# Side-chain substitutions in a minibinder against a DUF7768 domain

The target is a DUF7768 domain-containing protein from Eubacteriales, possibly a single domain of it, with the sequence: MKRVYICAPLSDNPNQDVIEAVRFGEYAMKECCAAPVVPHFHILMVNPKNDKETEQRKLANFSFLWMVDELWVFGDSWTDEMMEEISRAEMLKIPIKYHSDNKVKSILKKYGGILNEQCYK

The starting design is a helical minibinder of 68 residues: MKTAAERIDETYARYRERMERAGLPETARAMIASAYQSALYFARFGADPERAVRAGERLMDFLFERFR

Modelled complex:
């Protein structure tokens, strides 16, 4: 079973970020028979206002990236952290699969469109 | 006295049994295992191991209930 790292943008709301990452994981599970690795879970383990804890989270994300077969990028607008993850995947020779904004909209509509509005507010 | 890492290991063991009884597919088990691995890492190496245990337990419960 192929393991895939979910590379997706962070919003201003960490709980919504985790929920959206779970939706991308559901897409990987249910439509692609892939095993998702969801680094966004790390966000809940640290104090986001603490710089040392934020650096540790990024290192943890990197260590999980070593364990996957592919990096799956969601969206056309990449954050700095997403660009770092893409660069690291290239350095590690990990194949990258890109999912356009239209694909992202389709996934979120199928697996959690109503949650997007409720969770963002 | 149990460490934060031992506590999250015990919680995951319970969810592993629950996942088997509920017949969860391998892909759902993998996402729950991802939550466990995140919690275990921060329970061992994080600045706030207790936060990692609480968040990890909540995540595994959330994912199990969603996919059962």
């Amino acid at each position: 079973m192929k393991r895939v790292y979910i590379c997706a943008p962070l919003s201003d709301n960490p709980n919504q970020d985790v929920i959206e990452a779970v939706r991308f994981g559901e897409y990987a599970m249910k439509e692609c028979c892939a095993a998702p690795v969801v680094p966004h879970f790390h966000i809940l383990m640290v104090n986001p206002k603490n710089d040392k804890e934020t650096e540790q989270r990024k290192l943890a994300n990197f260590s999980f990236l070593w364990m996957v077969d592919e990096l799956w990028v969601f969206g056309d607008s990449w954050t700095d952290e997403m660009m770092e993850e893409i660069s690291r995947a290239e350095m590690l020779k990990i194949p990258i699969k890109y999912h356009s904004d239209n694909k992202v909209k389709s996934i979120l509509k199928k697996y959690g469109g109503i949650l997007n509005e409720q969770c963002y507010k | 006295m149990k460490t934060a890492a031992e506590r999250i290991d015990e919680t995951y063991a319970r969810y592993r049994e629950r996942m088997e009884r509920a017949g969860l597919p391998e892909t759902a088990r993998a996402m729950i295992a991802s939550a466990y691995q995140s919690a275990l890492y921060f329970a061992r190496f994080g600045a706030d191991p207790e936060r990692a245990v609480r968040a990890g337990e909540r995540l595994m419960d959330f994912l199990f209930e969603r996919f059962r």

The site centers on a largely nonpolar stretch of the target comprising F41, H42, L44, M45 and V46, which binder helices 2 and 3 cover together. It extends to target V22, E26 and M29 on one side and to target E53, Q56, R57, A60 and F64 on the other.

All structures and outcomes described here reflect a computed picture of the interface, not laboratory measurements. In each trial, a script makes one or more substitutions in the parent, the best binder design so far, and the variant is compared with that parent.

## Trial 1. A30M+F45P+A55N

The combination A30M+F45P+A55N is predicted to diminish binding sharply. In the parent, binder A30 rests against target A35, the backbone of binder F45 hydrogen-bonds to target Q56, and binder A55 lies against target L44 and M45. The variant cannot be placed reliably on the target. Methionine may crowd a small space, proline may distort the end of helix 2, and asparagine brings a polar amide to a nonpolar patch, but these effects cannot be separated.

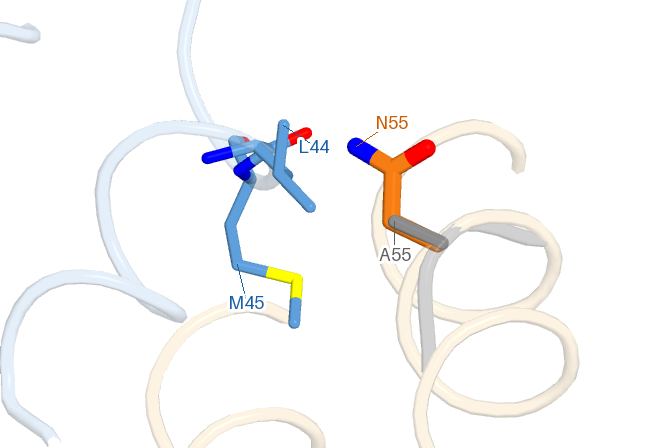
A55N near target L44 and M45, with the variant overlaid on the parent's pose, the old side chain in gray, the new one in orange and target residues in blue. Only one of the repeated predictions is pictured each time, with dashes for its possible hydrogen bonds; the text counts only contacts that most of the models share.

## Trial 2. F42D

F42D is strongly disfavored by the calculation. From helix 2, the parent's phenylalanine reaches target H42, M45, V46, Q56, R57 and A60. With aspartate, no dependable binding arrangement emerges. A short, charged side chain probably leaves this space unfilled and is costly to withdraw from water.

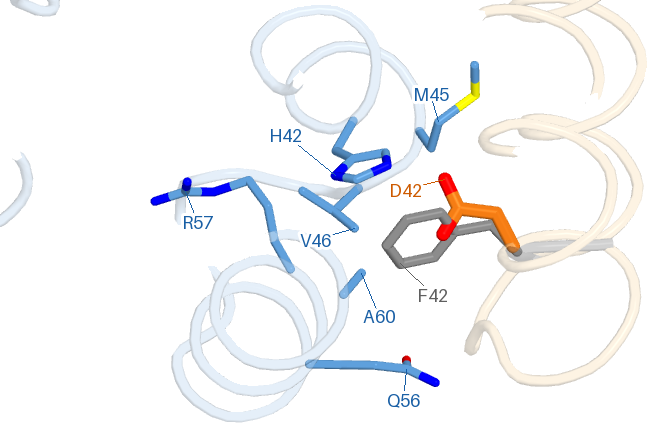
F42D overlaid on the parent's pose, among target H42, M45, V46, Q56, R57 and A60.

## Trial 3. Q37F+F45T+R51Y

Together, Q37F+F45T+R51Y are predicted to diminish binding. Binder position 37 still meets target F64, but threonine at 45 only grazes target Q56, without the backbone hydrogen bond. On helix 3, tyrosine at 51 retains arginine's contact with target M45 while giving up both the packing and the hydrogen bond at target V46. Binder A55 also loses target L44. The missing hydrogen bonds are a plausible cause, although no single substitution can be blamed.

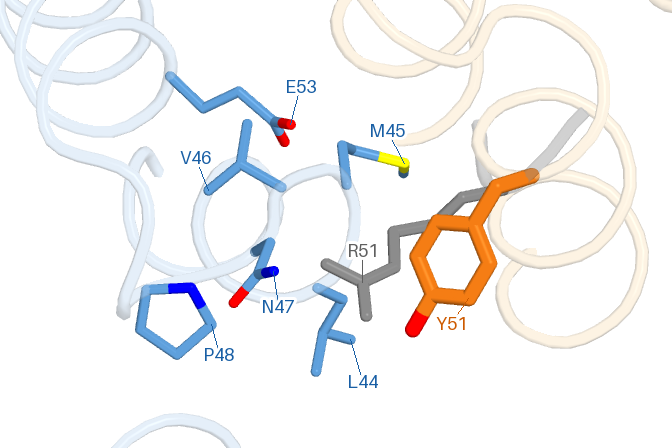
R51Y beside target L44, M45, V46, N47, P48 and E53.

## Trial 4. R51E+A52G+G56A

The calculation heavily disfavors R51E+A52G+G56A. All three positions lie on helix 3, where the parent's R51 hydrogen-bonds to the backbone of target V46, and its A52 and G56 skim target M45. The variant's position on the target is uncertain. Glutamate cannot donate arginine's hydrogen bond, glycine may loosen the helix, and even a methyl group at 56 may lack room.

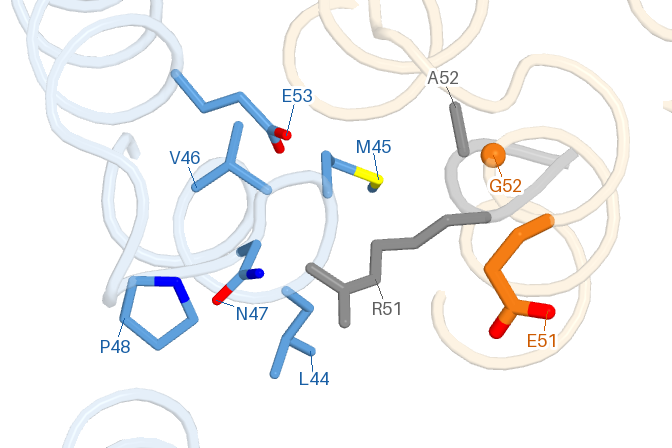
R51E+A52G superimposed on the parent's pose, with target L44 through P48 and E53.

## Trial 5. Q37L

Q37L is predicted to boost binding, and the variant becomes the parent. Glutamine at this helix 2 position lies against target F64, whereas leucine only brushes it. The gains appear elsewhere: binder T27, S38 and F62 pick up target A34, M45 and V22, respectively. Leucine is nonpolar and forms helices readily, so it may help helix 2 settle on the site, but its own contact does not explain the result.

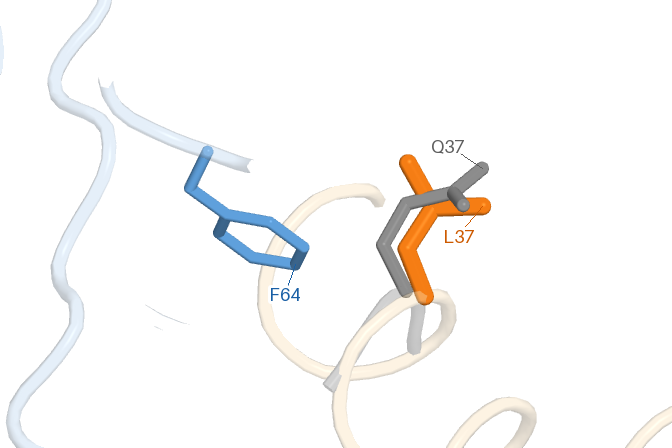
Q37L next to target F64.

## Trial 6. E26Q+G56V

E26Q+G56V is predicted to diminish binding greatly. Binder position 26 exchanges packing against target M1 for a marginal contact with target M29, and position 56 loses its light touch on target M45. Binder M31 and R51 gain target V22 and N47, but binder T27 loses target A34, and binder Y41 and F42 both leave target Q56. Such scattered changes suggest a shifted binder, perhaps because branched valine needs more room than glycine, though E26Q may also contribute.

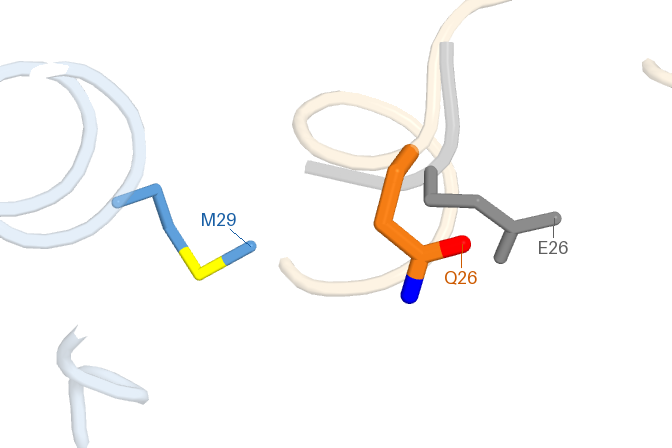
E26Q near target M29, with the parent overlaid on the variant's pose.

## Trial 7. A47P

A47P leaves predicted binding essentially unchanged and is not carried forward. In the loop between helices 2 and 3, alanine contacts target E53, while proline also reaches target V46 and Q56. Binder Y41 trades target Q56 for F64, and binder T27 and M31 lose target A34 and F41, respectively. The local gains may simply be offset by these losses.

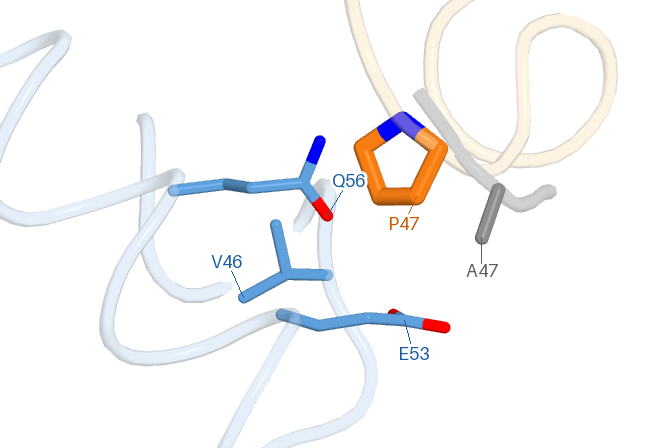
A47P with target V46, E53 and Q56.

## Trial 8. F45L+A52V

The pair F45L+A52V is strongly disfavored by the calculation. The parent's F45 hydrogen-bonds through its backbone to target Q56, and its A52 just reaches target M45; the variant yields no trustworthy complex. Both substitutions preserve nonpolar character, which points to shape as the difficulty. Valine may fit poorly in helix 3, or the aromatic ring may support the end of helix 2.

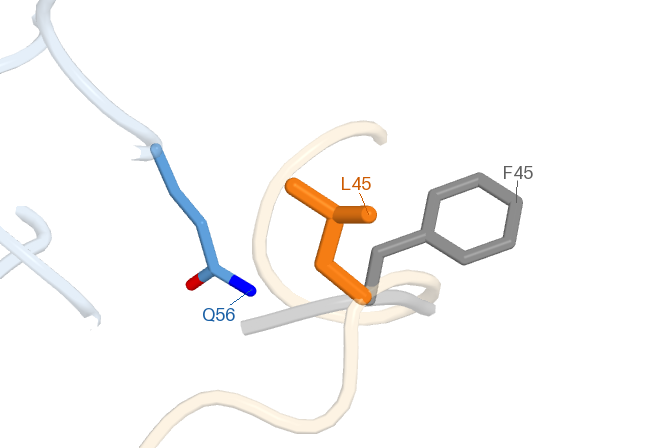
F45L beside target Q56.

## Trial 9. I8V

The calculation favors I8V, which joins Q37L in the parent. Position 8 lies on helix 1, and neither isoleucine nor valine makes a lasting contact with the target. The only interface change is that binder S38 loses target M45, so the contacts do not account for the gain. An adjustment of packing within the binder is one possibility.

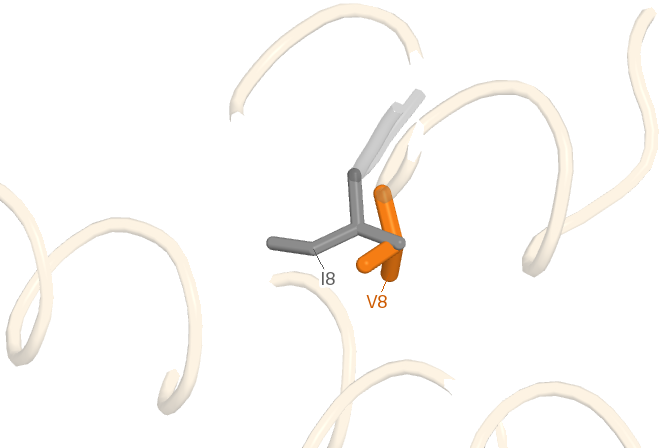
I8V, with no target residue near enough to be shown.

## Trial 10. A35G

A35G is predicted to diminish binding severely. The parent's alanine, in the middle of helix 2, sets its methyl group against target F41. With glycine, the binder has no well-defined placement. Removing the methyl probably costs both a close nonpolar contact and some helix stability, since glycine makes the backbone more flexible.

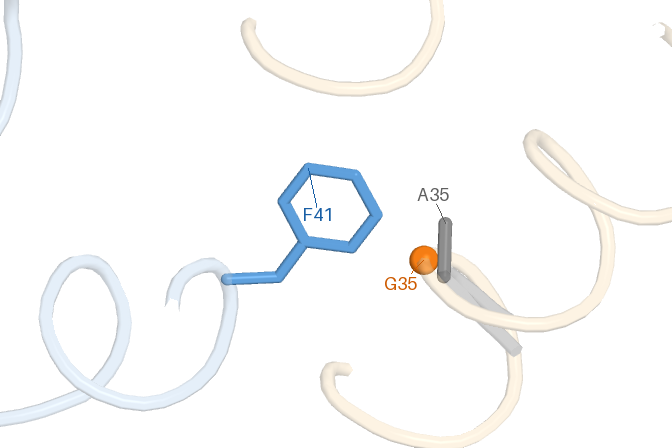
A35G facing target F41.

## Trial 11. A28K+Y41Q+F45Y

A28K+Y41Q+F45Y is disfavored by the calculation by a wide margin. In the parent, binder A28 lightly touches target M29, binder Y41 lies against target Q56 and A60, and binder F45 makes its backbone hydrogen bond to the same glutamine. The modelled variant is too uncertain for new contacts to be read. Loss of the aromatic surface at 41 could be responsible, as could the added charge at 28 or hydroxyl at 45.

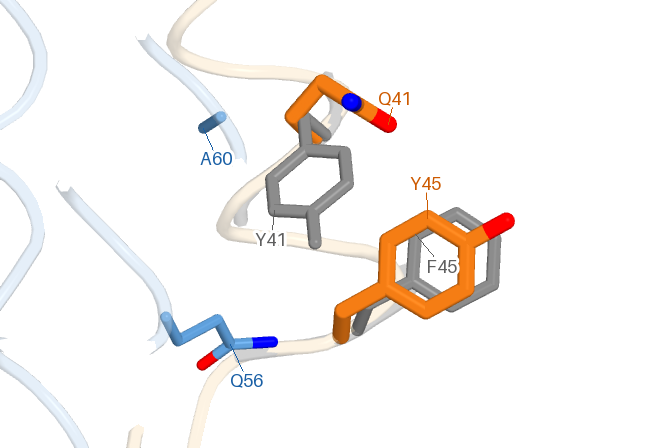
Y41Q+F45Y overlaid on the parent's pose, near target Q56 and A60.

## Trial 12. E20D+A33E+A47P

E20D+A33E+A47P is predicted to boost binding, and all three substitutions pass into the parent. Position 20, on helix 1, has no persistent target contact before or after. Alanine at 33 has none either, but glutamate there forms a salt bridge with target R3. Proline at 47 again adds target V46 and Q56. Elsewhere, binder M31 gains target V22, binder Y41 trades target Q56 for F64, and binder T27 and S38 lose packing against target A34 and H42.

Because A47P alone is neutral in an earlier parent, the new charge pair is an attractive explanation. It remains an inference, since A33E is not tested by itself.

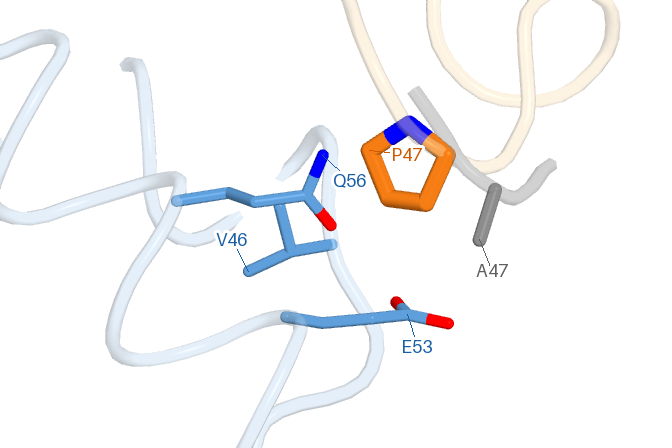
A47P alongside target V46, E53 and Q56.

## Trial 13. L59A

The calculation strongly disfavors L59A. Leucine on helix 3 spans target F41 and L44, whereas alanine reaches only the phenylalanine. Binder S34 also loses its hydrogen bond to the backbone of target V38, although binder F62 gains target V22. The shorter side chain probably leaves a gap in the hydrophobic center, with effects that spread to helix 2.

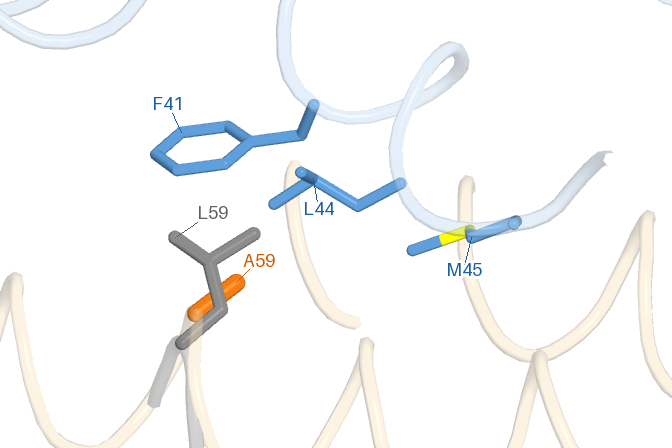
L59A with target F41, L44 and M45.

## Trial 14. T27N

T27N makes no appreciable difference to predicted binding, so the parent keeps threonine. Both residues, near the start of helix 2, contact target M1 and M29, and asparagine adds a hydrogen bond to the backbone of the latter. At the rim of an interface, such a bond may do little more than replace one with water.

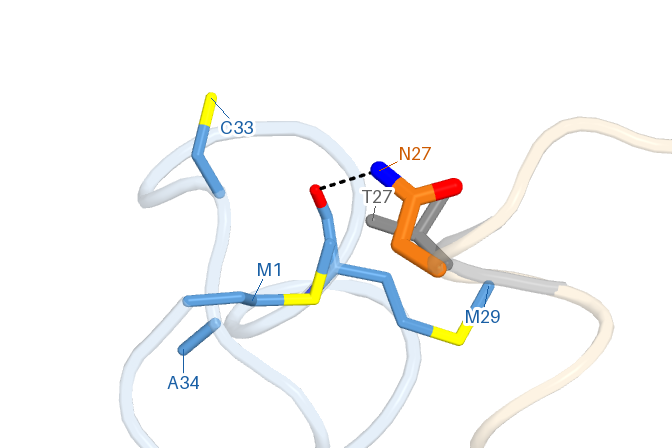
T27N among target M1, M29, C33 and A34.

## Trial 15. F42M+F67L

F42M+F67L is favored by the calculation and gives the new parent. Methionine at 42 keeps target H42, M45, V46 and R57 but releases A60. Leucine at 67, at the end of helix 3, keeps target E26 and M29 but releases K30. Binder S38 regains packing against target H42, and binder M31 trades target V22 for E26. Slimmer side chains that remain nonpolar, unlike the aspartate of F42D, may let the helices seat better, but the credit cannot be divided between them.

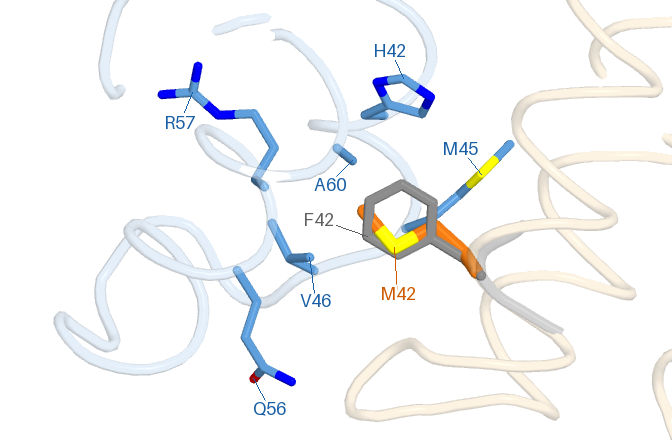
F42M surrounded by target H42, M45, V46, Q56, R57 and A60.

## Trial 16. E26F+M42N+G56T

E26F+M42N+G56T is predicted to diminish binding drastically. The parent's E26 meets target M1, its M42 contacts target H42, M45, V46 and R57, and its G56 grazes target M45. No convincing complex is obtained for the variant. A short polar residue at 42 recalls F42D, and a branched one at 56 recalls G56V, but neither is separated here from the effect of E26F.

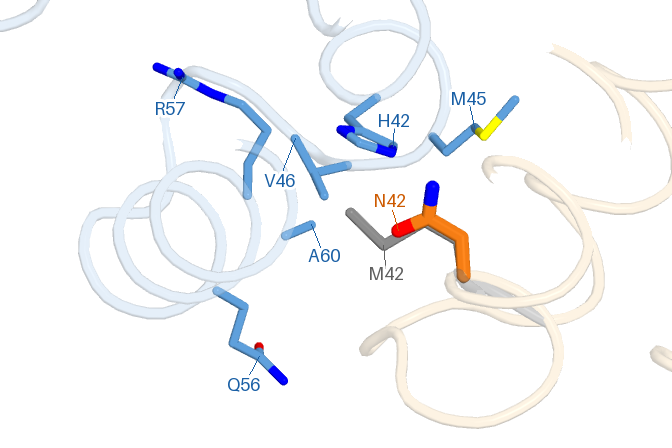
M42N superimposed on the parent's pose, with target H42, M45, V46, Q56, R57 and A60.

## The resulting design and the target's preferences

The best design overall comes from trial 15 and carries I8V+E20D+A33E+Q37L+F42M+A47P+F67L. Together, these substitutions are predicted to boost binding greatly over the starting design, and the interface is modelled with confidence.

Its sequence is: MKTAAERVDETYARYRERMDRAGLPETARAMIESAYLSALYMARFGPDPERAVRAGERLMDFLFERLR

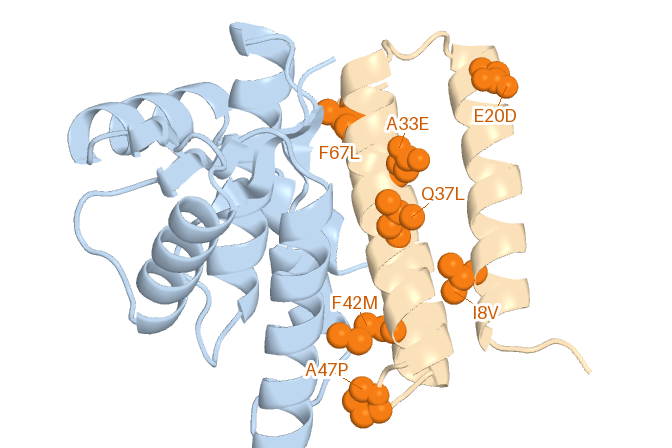
The whole final complex, with the target in pale blue, the binder in pale orange and the side chains that differ from the start as orange spheres.

The predictions favor close nonpolar coverage of the target's F41 to V46 stretch. Single substitutions give the firmest evidence: the binder does far better with alanine than glycine at 35, with leucine than alanine at 59, and with a large hydrophobic residue than aspartate at 42, where both phenylalanine and methionine are accommodated. Binder A39, A55 and L63 complete this center. On the flanks, binder L37 and Y41 cover target F64, binder M31 and L67 cover target M29, and the loop accepts alanine or proline at 47.

The favored design also holds polar contacts around this center. Binder S34 and R51 hydrogen-bond to the target backbone and binder S38 to target H42, while binder E33 and R66 form salt bridges with target R3 and E26. Away from the interface, valine is preferred to isoleucine at 8.

The predictions argue against trimming binder positions 35 and 59 or placing a short polar side chain at 42. Every variant that replaces binder E26, F45, R51, A52 or G56 is also disfavored, but always with other substitutions present, so retaining these residues is a precaution rather than a demonstrated requirement.